# Fitting a minibinder to a Rhodospirillaceae phosphohydrolase

This site on a Rhodospirillaceae phosphohydrolase posed a problem of mixed chemistry. Nonpolar side chains, which favor burial, lay among acidic ones, which resist losing their water. None of the binders here was made or assayed; all structures and outcomes were computed.

Target: MNDYAPPPRPLIGVGAMVWKDGRFLLIRRGHAPRQGSWTLPGGRQELGESVEQAAVREILEETGVAIRVTDLLAVVDLIDGADAEPRFHYTVIDVEAEWLSGEAVAGDDADAVAWADPRHLDDYRLSRAMQRVVALGVEKRRNPRRSGALLSLDALAET

Starting binder, 85 residues: MDRRSKFDKAFREIMLKFLEKVGGNEKTRSLVKAMREILESNKDDFTEEEQKQFMKLLRELFRKDPNADDILLKVLAKIARERQQ

Substitutions refer to the binder. Each mutant was built on and compared with the template, the best design so far.

## I14V and L72Y

Making I14V and L72Y sharply lowered predicted binding, leaving no reliable pose. In helix 4, L72 had packed against target V56 and L60, while I14 in helix 1 only grazed target S101. A bulky, polar-tipped tyrosine may have fitted that nonpolar patch poorly, though neither substitution was isolated.

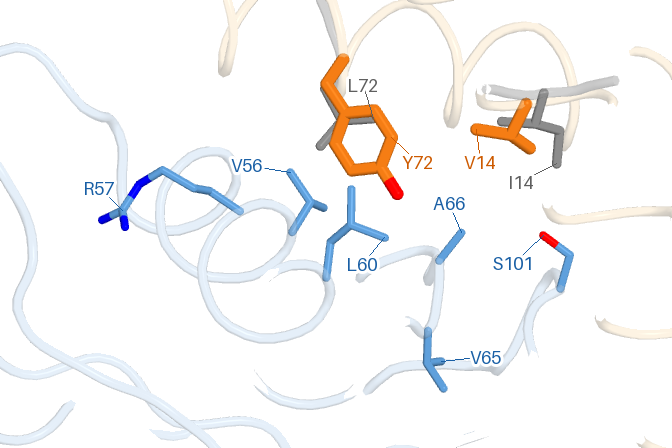
L72Y and I14V overlaid on the template pose near target V56, L60 and S101, with old side chains gray, new ones orange and target residues blue. These views use one predicted model apiece and draw its polar contacts as dashes; only those that persist from model to model count as bonds in the text.

## R59K and D69S

With R59K and D69S, the mutant was predicted to outperform the template, and replaced it. D69 in helix 4 had put a negative charge beside target E49. Serine hydrogen-bonded to E49 instead and still packed against target Q53 and R57. K59 in helix 3 preserved the salt bridge to target D109. Relieved repulsion was a plausible explanation, although the substitutions came together.

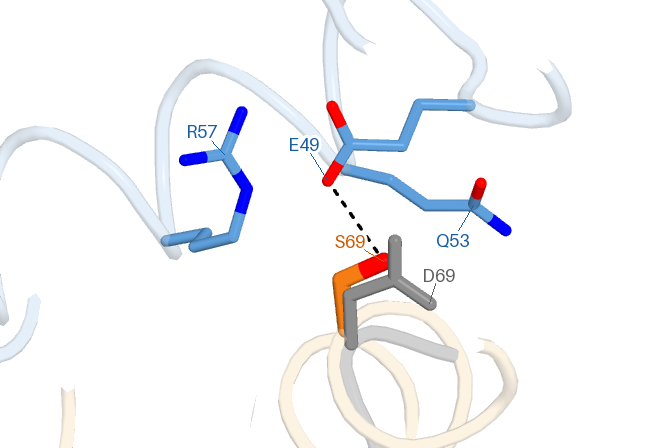
D69S beside target E49, Q53 and R57.

## S5V, L16M, Q51M and K56R

The verdict on S5V, L16M, Q51M and K56R was likely better binding, and this mutant became the template. In the opening loop, V5 packed against target E103 and V105, where serine had made no lasting contact. In helix 3, M51 gave up a hydrogen bond to the target's E103 backbone, kept V105 and added G64. R56 turned simple packing against target D108 into a salt bridge. Position 16 stayed off the interface. Nonpolar coverage and charge pairing may both have contributed.

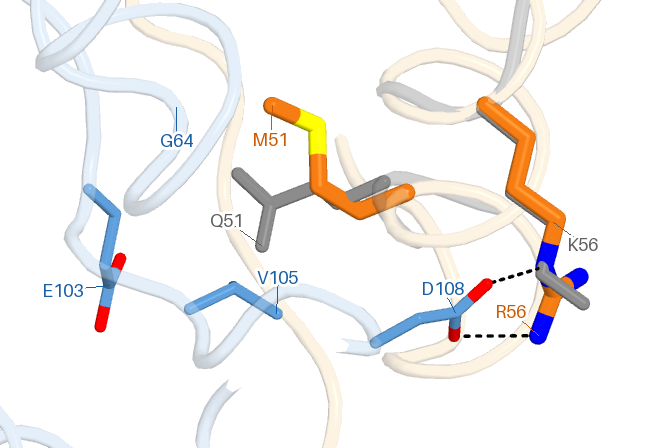
Q51M and K56R with target G64, E103, V105 and D108.

## A10M and D45A

A10M with D45A badly hurt predicted binding, and no dependable complex emerged. A10 in helix 1 had only brushed target S101, and loop residue D45 had no persistent target contact. The contacts did not explain the loss.

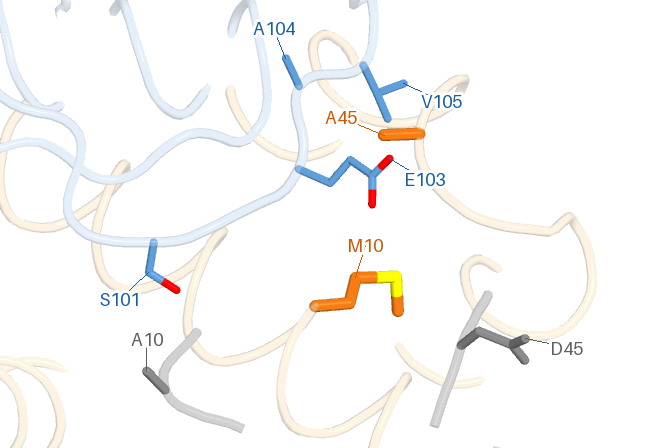
A10M and D45A overlaid on the template pose, with target S101, E103, A104 and V105.

## M15K, M51R, L73Y and Q84F

For M15K, M51R, L73Y and Q84F, the modelled interface was far worse, with no credible pose. Binder M15 had covered target L60, M51 had covered G64 and V105, and L73 had lain against E52, Q53 and V56. Binder Q84 was peripheral. Placing charges on nonpolar patches probably cost binding, though the larger ring at 73 could also have interfered.

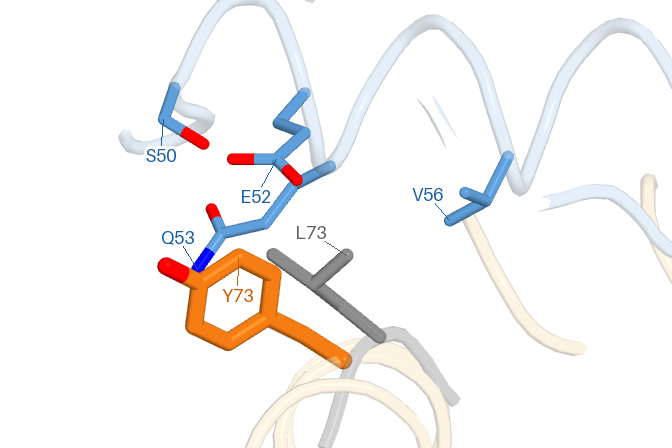
L73Y overlaid on the template pose near target E52, Q53 and V56.

## A10M and D70R

In silico, A10M with D70R looked like a major downgrade, without a trustworthy pose. D70 in helix 4 had hydrogen-bonded to target Q53, and arginine reversed its charge. A10M had now appeared in two large losses, but never alone.

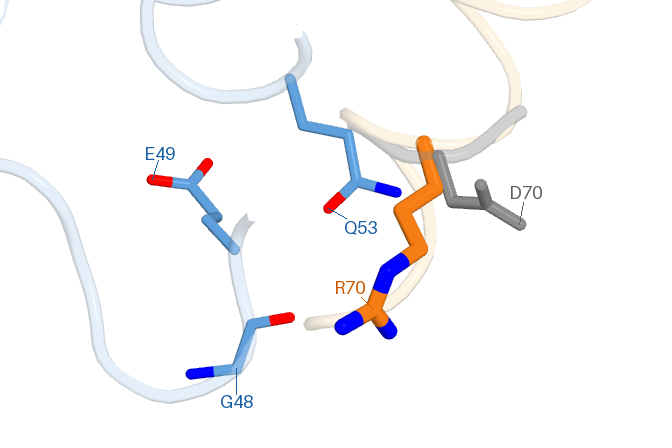
D70R overlaid on the template pose near target E49 and Q53.

## F11V and S69P

Introducing F11V and S69P lowered predicted binding. In helix 1, V11 kept its contacts with target S101 and G102 but no longer reached L60. P69 lost serine's hydrogen bond to target E49 and its packing on Q53 and R57. Binder E48 also left target V105, and M51 left G64. Either the smaller side chain at 11 or the missing hydroxyl at 69 could have been responsible.

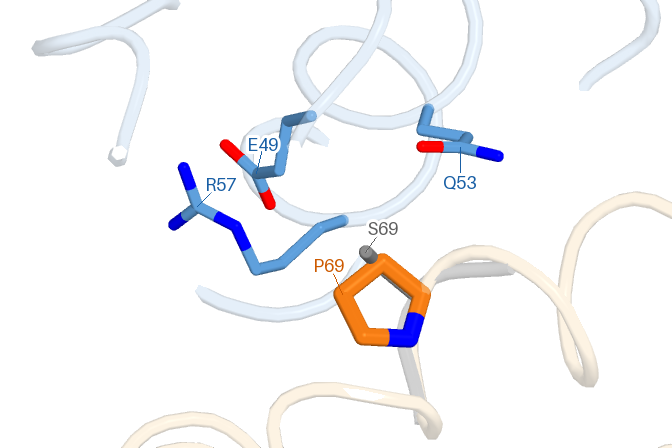
S69P beside target E49, Q53 and R57.

## A10M and A77Q

With A10M and A77Q, the mutant matched the template in predicted binding and was not adopted. M10 packed against target L100 and S101, while Q77 in helix 4 just reached target E52. Methionine could evidently fit at 10, so it did not by itself explain the earlier losses.

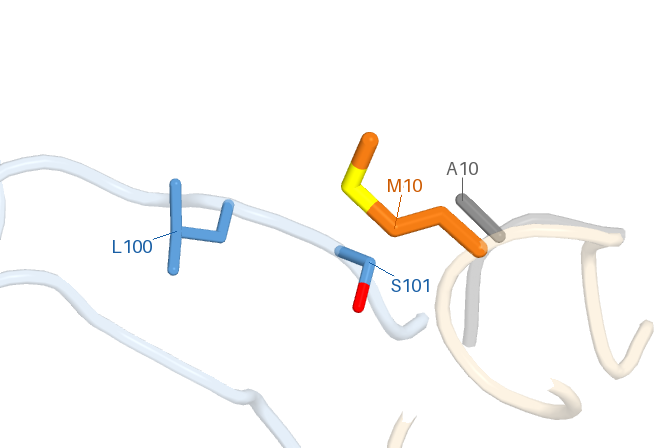
A10M beside target L100 and S101.

## D2E and L76V

D2E with L76V meant likely no change in binding, so the template stood. Position 2 remained off the interface. In helix 4, the smaller V76 still packed against target V56 and L100. Binder L73 lost contact with V56, while binder D8 gained a hydrogen bond to the target's G102 backbone.

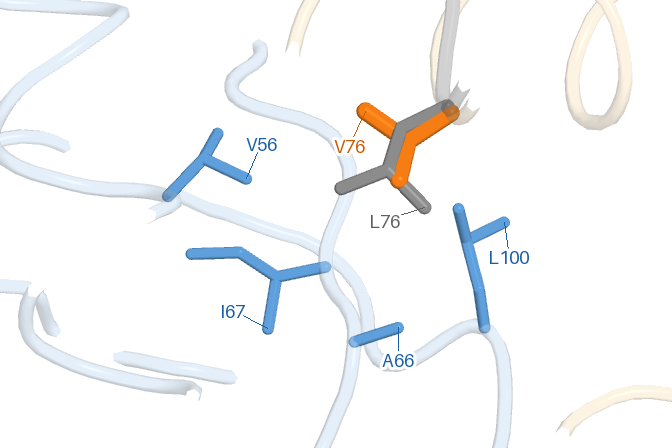
L76V among target V56, A66, I67 and L100.

## D70R and L76V

D70R with L76V neither helped nor hurt predicted binding. V76 behaved as before, and R70 lost the hydrogen bond to target Q53, which thus seemed dispensable here. A10M and D70R had now each been tolerated with another partner, leaving their joint loss unexplained.

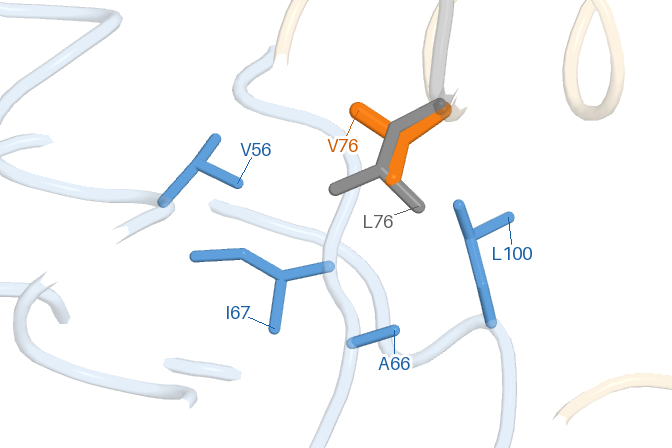
L76V with target V56, A66, I67 and L100.

## K17R and N67E

For K17R and N67E, the interface was predicted to bind no differently. Neither position, in helices 1 and 4 respectively, made lasting target contact before or after, consistent with a neutral result.

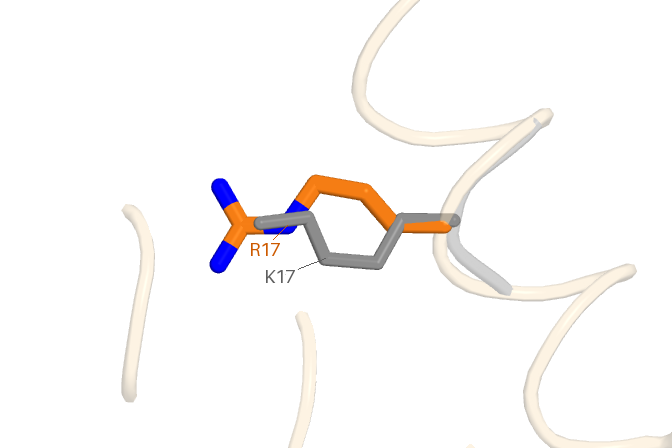
K17R, with no target residue close enough to draw.

## V5M, M51S, L73I and L76Y

Computationally, V5M, M51S, L73I and L76Y looked like a downgrade. Binder M5 lost target E103 and S51 lost G64, though both kept V105. I73 no longer touched target V56, a loss tolerated earlier, and binder S69 left target R57. Y76 added target A66 and I67. Those extra contacts may not have offset thinner packing elsewhere.

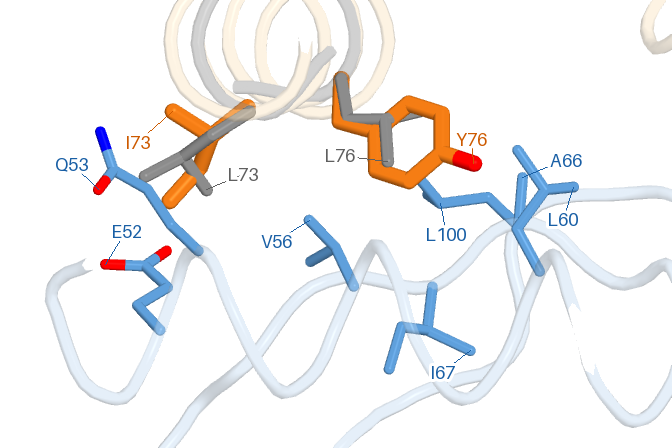
L76Y and L73I with target E52, Q53, V56, A66, I67 and L100.

## R3Y, F11K, R56Y and L73H

Making R3Y, F11K, R56Y and L73H sent predicted binding far down, with no convincing pose. Binder R3 and R56 had formed salt bridges with target E103 and D108, which tyrosine could not replace. Binder F11 and L73, which had covered target L60 and V56, became charged or polar. Any of these could have contributed.

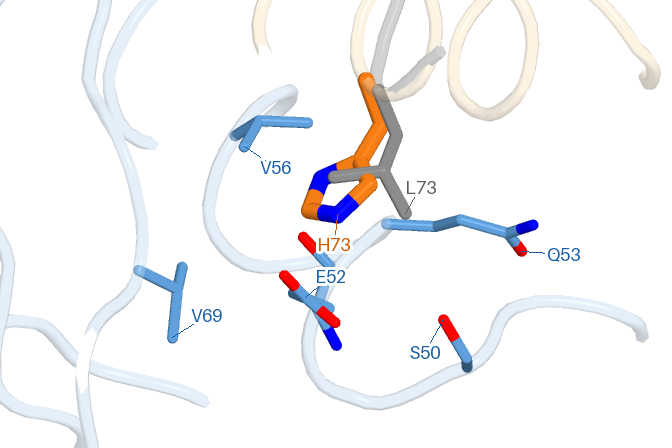
L73H overlaid on the template pose near target E52, Q53 and V56.

## F11Y and E48L

With F11Y and E48L, the mutant was expected to equal the template and was set aside. Y11 lost target L60 but kept S101 and G102 and hydrogen-bonded to the G64 backbone, perhaps in compensation. In helix 3, L48 packed against target V105 as glutamate had.

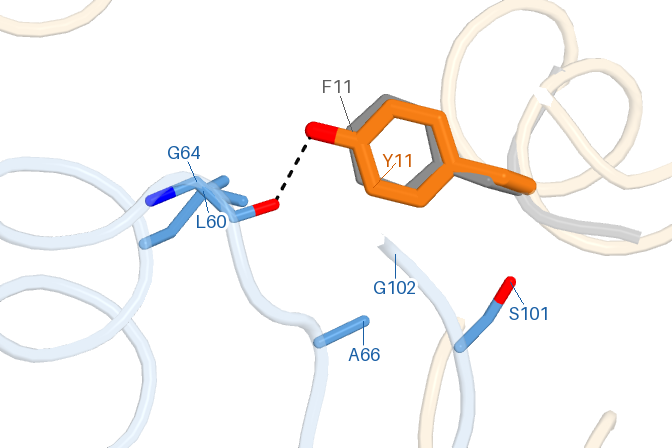
F11Y with target L60, G64, S101 and G102.

## K59V, L72E, L73A and L76M

K59V, L72E, L73A and L76M meant likely much worse binding, and no pose was reliable. Valine could not keep binder K59's salt bridge to target D109. All three leucines had touched target V56, so a charge at 72 and a short side chain at 73 plausibly undermined that patch.

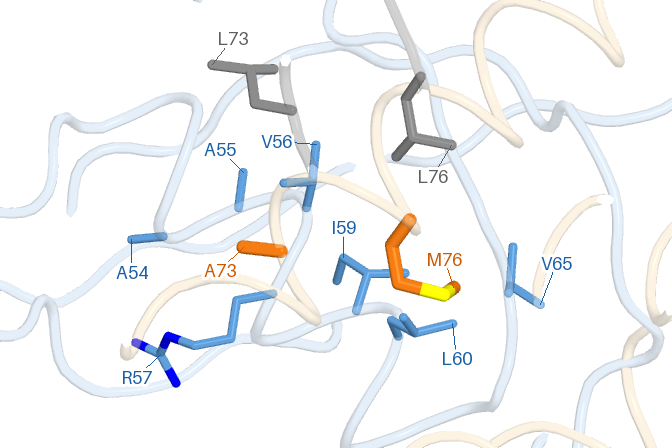
L76M and L73A overlaid on the template pose near target V56 and L60.

## M55I, S69D, A80L and Q84M

M55I, S69D, A80L and Q84M severely hurt predicted binding, leaving the pose uncertain. Binder M55 had spanned target T63, G64 and V105, which branched isoleucine might cover poorly. S69D restored the acid beside target E49, and A80L added bulk where alanine had met target R68 and L100. Binder Q84 had only skimmed R68. No single cause was isolated.

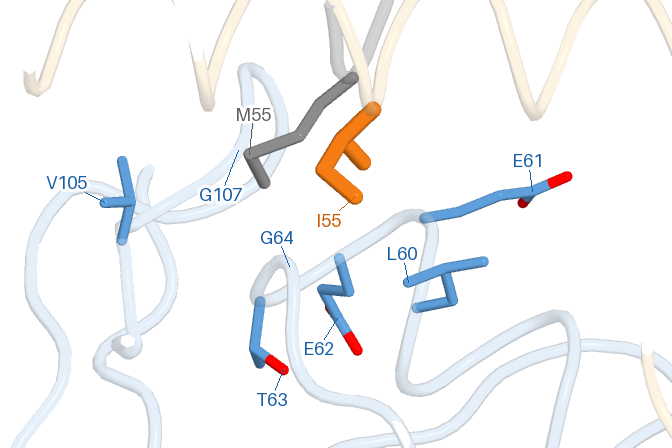
M55I overlaid on the template pose near target T63, G64 and V105.

## What the target wants

The best design carried S5V, L16M, Q51M, K56R, R59K and D69S. It had a confidently modelled interface and far better predicted binding than the start.

Final binder: MDRRVKFDKAFREIMMKFLEKVGGNEKTRSLVKAMREILESNKDDFTEEEMKQFMRLLKELFRKDPNASDILLKVLAKIARERQQ

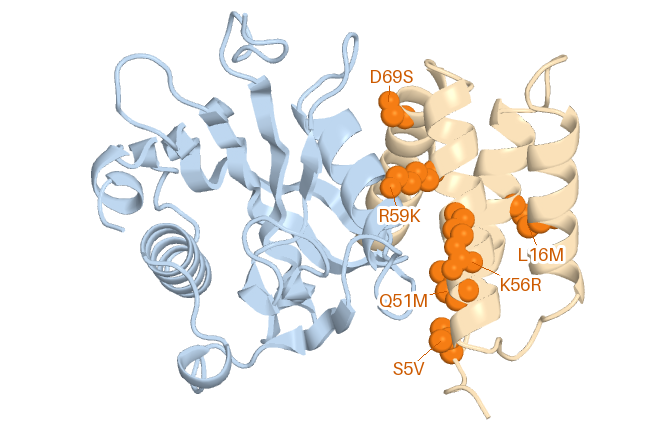
The final complex, target pale blue and binder pale orange, with side chains changed from the start as orange spheres.

The predictions favored nonpolar side chains at binder positions 15, 58, 62, 72, 73 and 76 over target V56, L60 and L100, and at 5, 51 and 55 around target V105. Position 11 suited an aromatic ring, and 76 accepted leucine or valine.

Around these patches, they favored positive charges at binder 3, 56 and 59, facing target E103, D108 and D109, and a small neutral hydrogen-bond donor at 69, facing target E49. They argued against an acid at 69, charges on the nonpolar patches, and tyrosine at 72 or 73. Because substitutions always came in groups, these preferences remained inferences.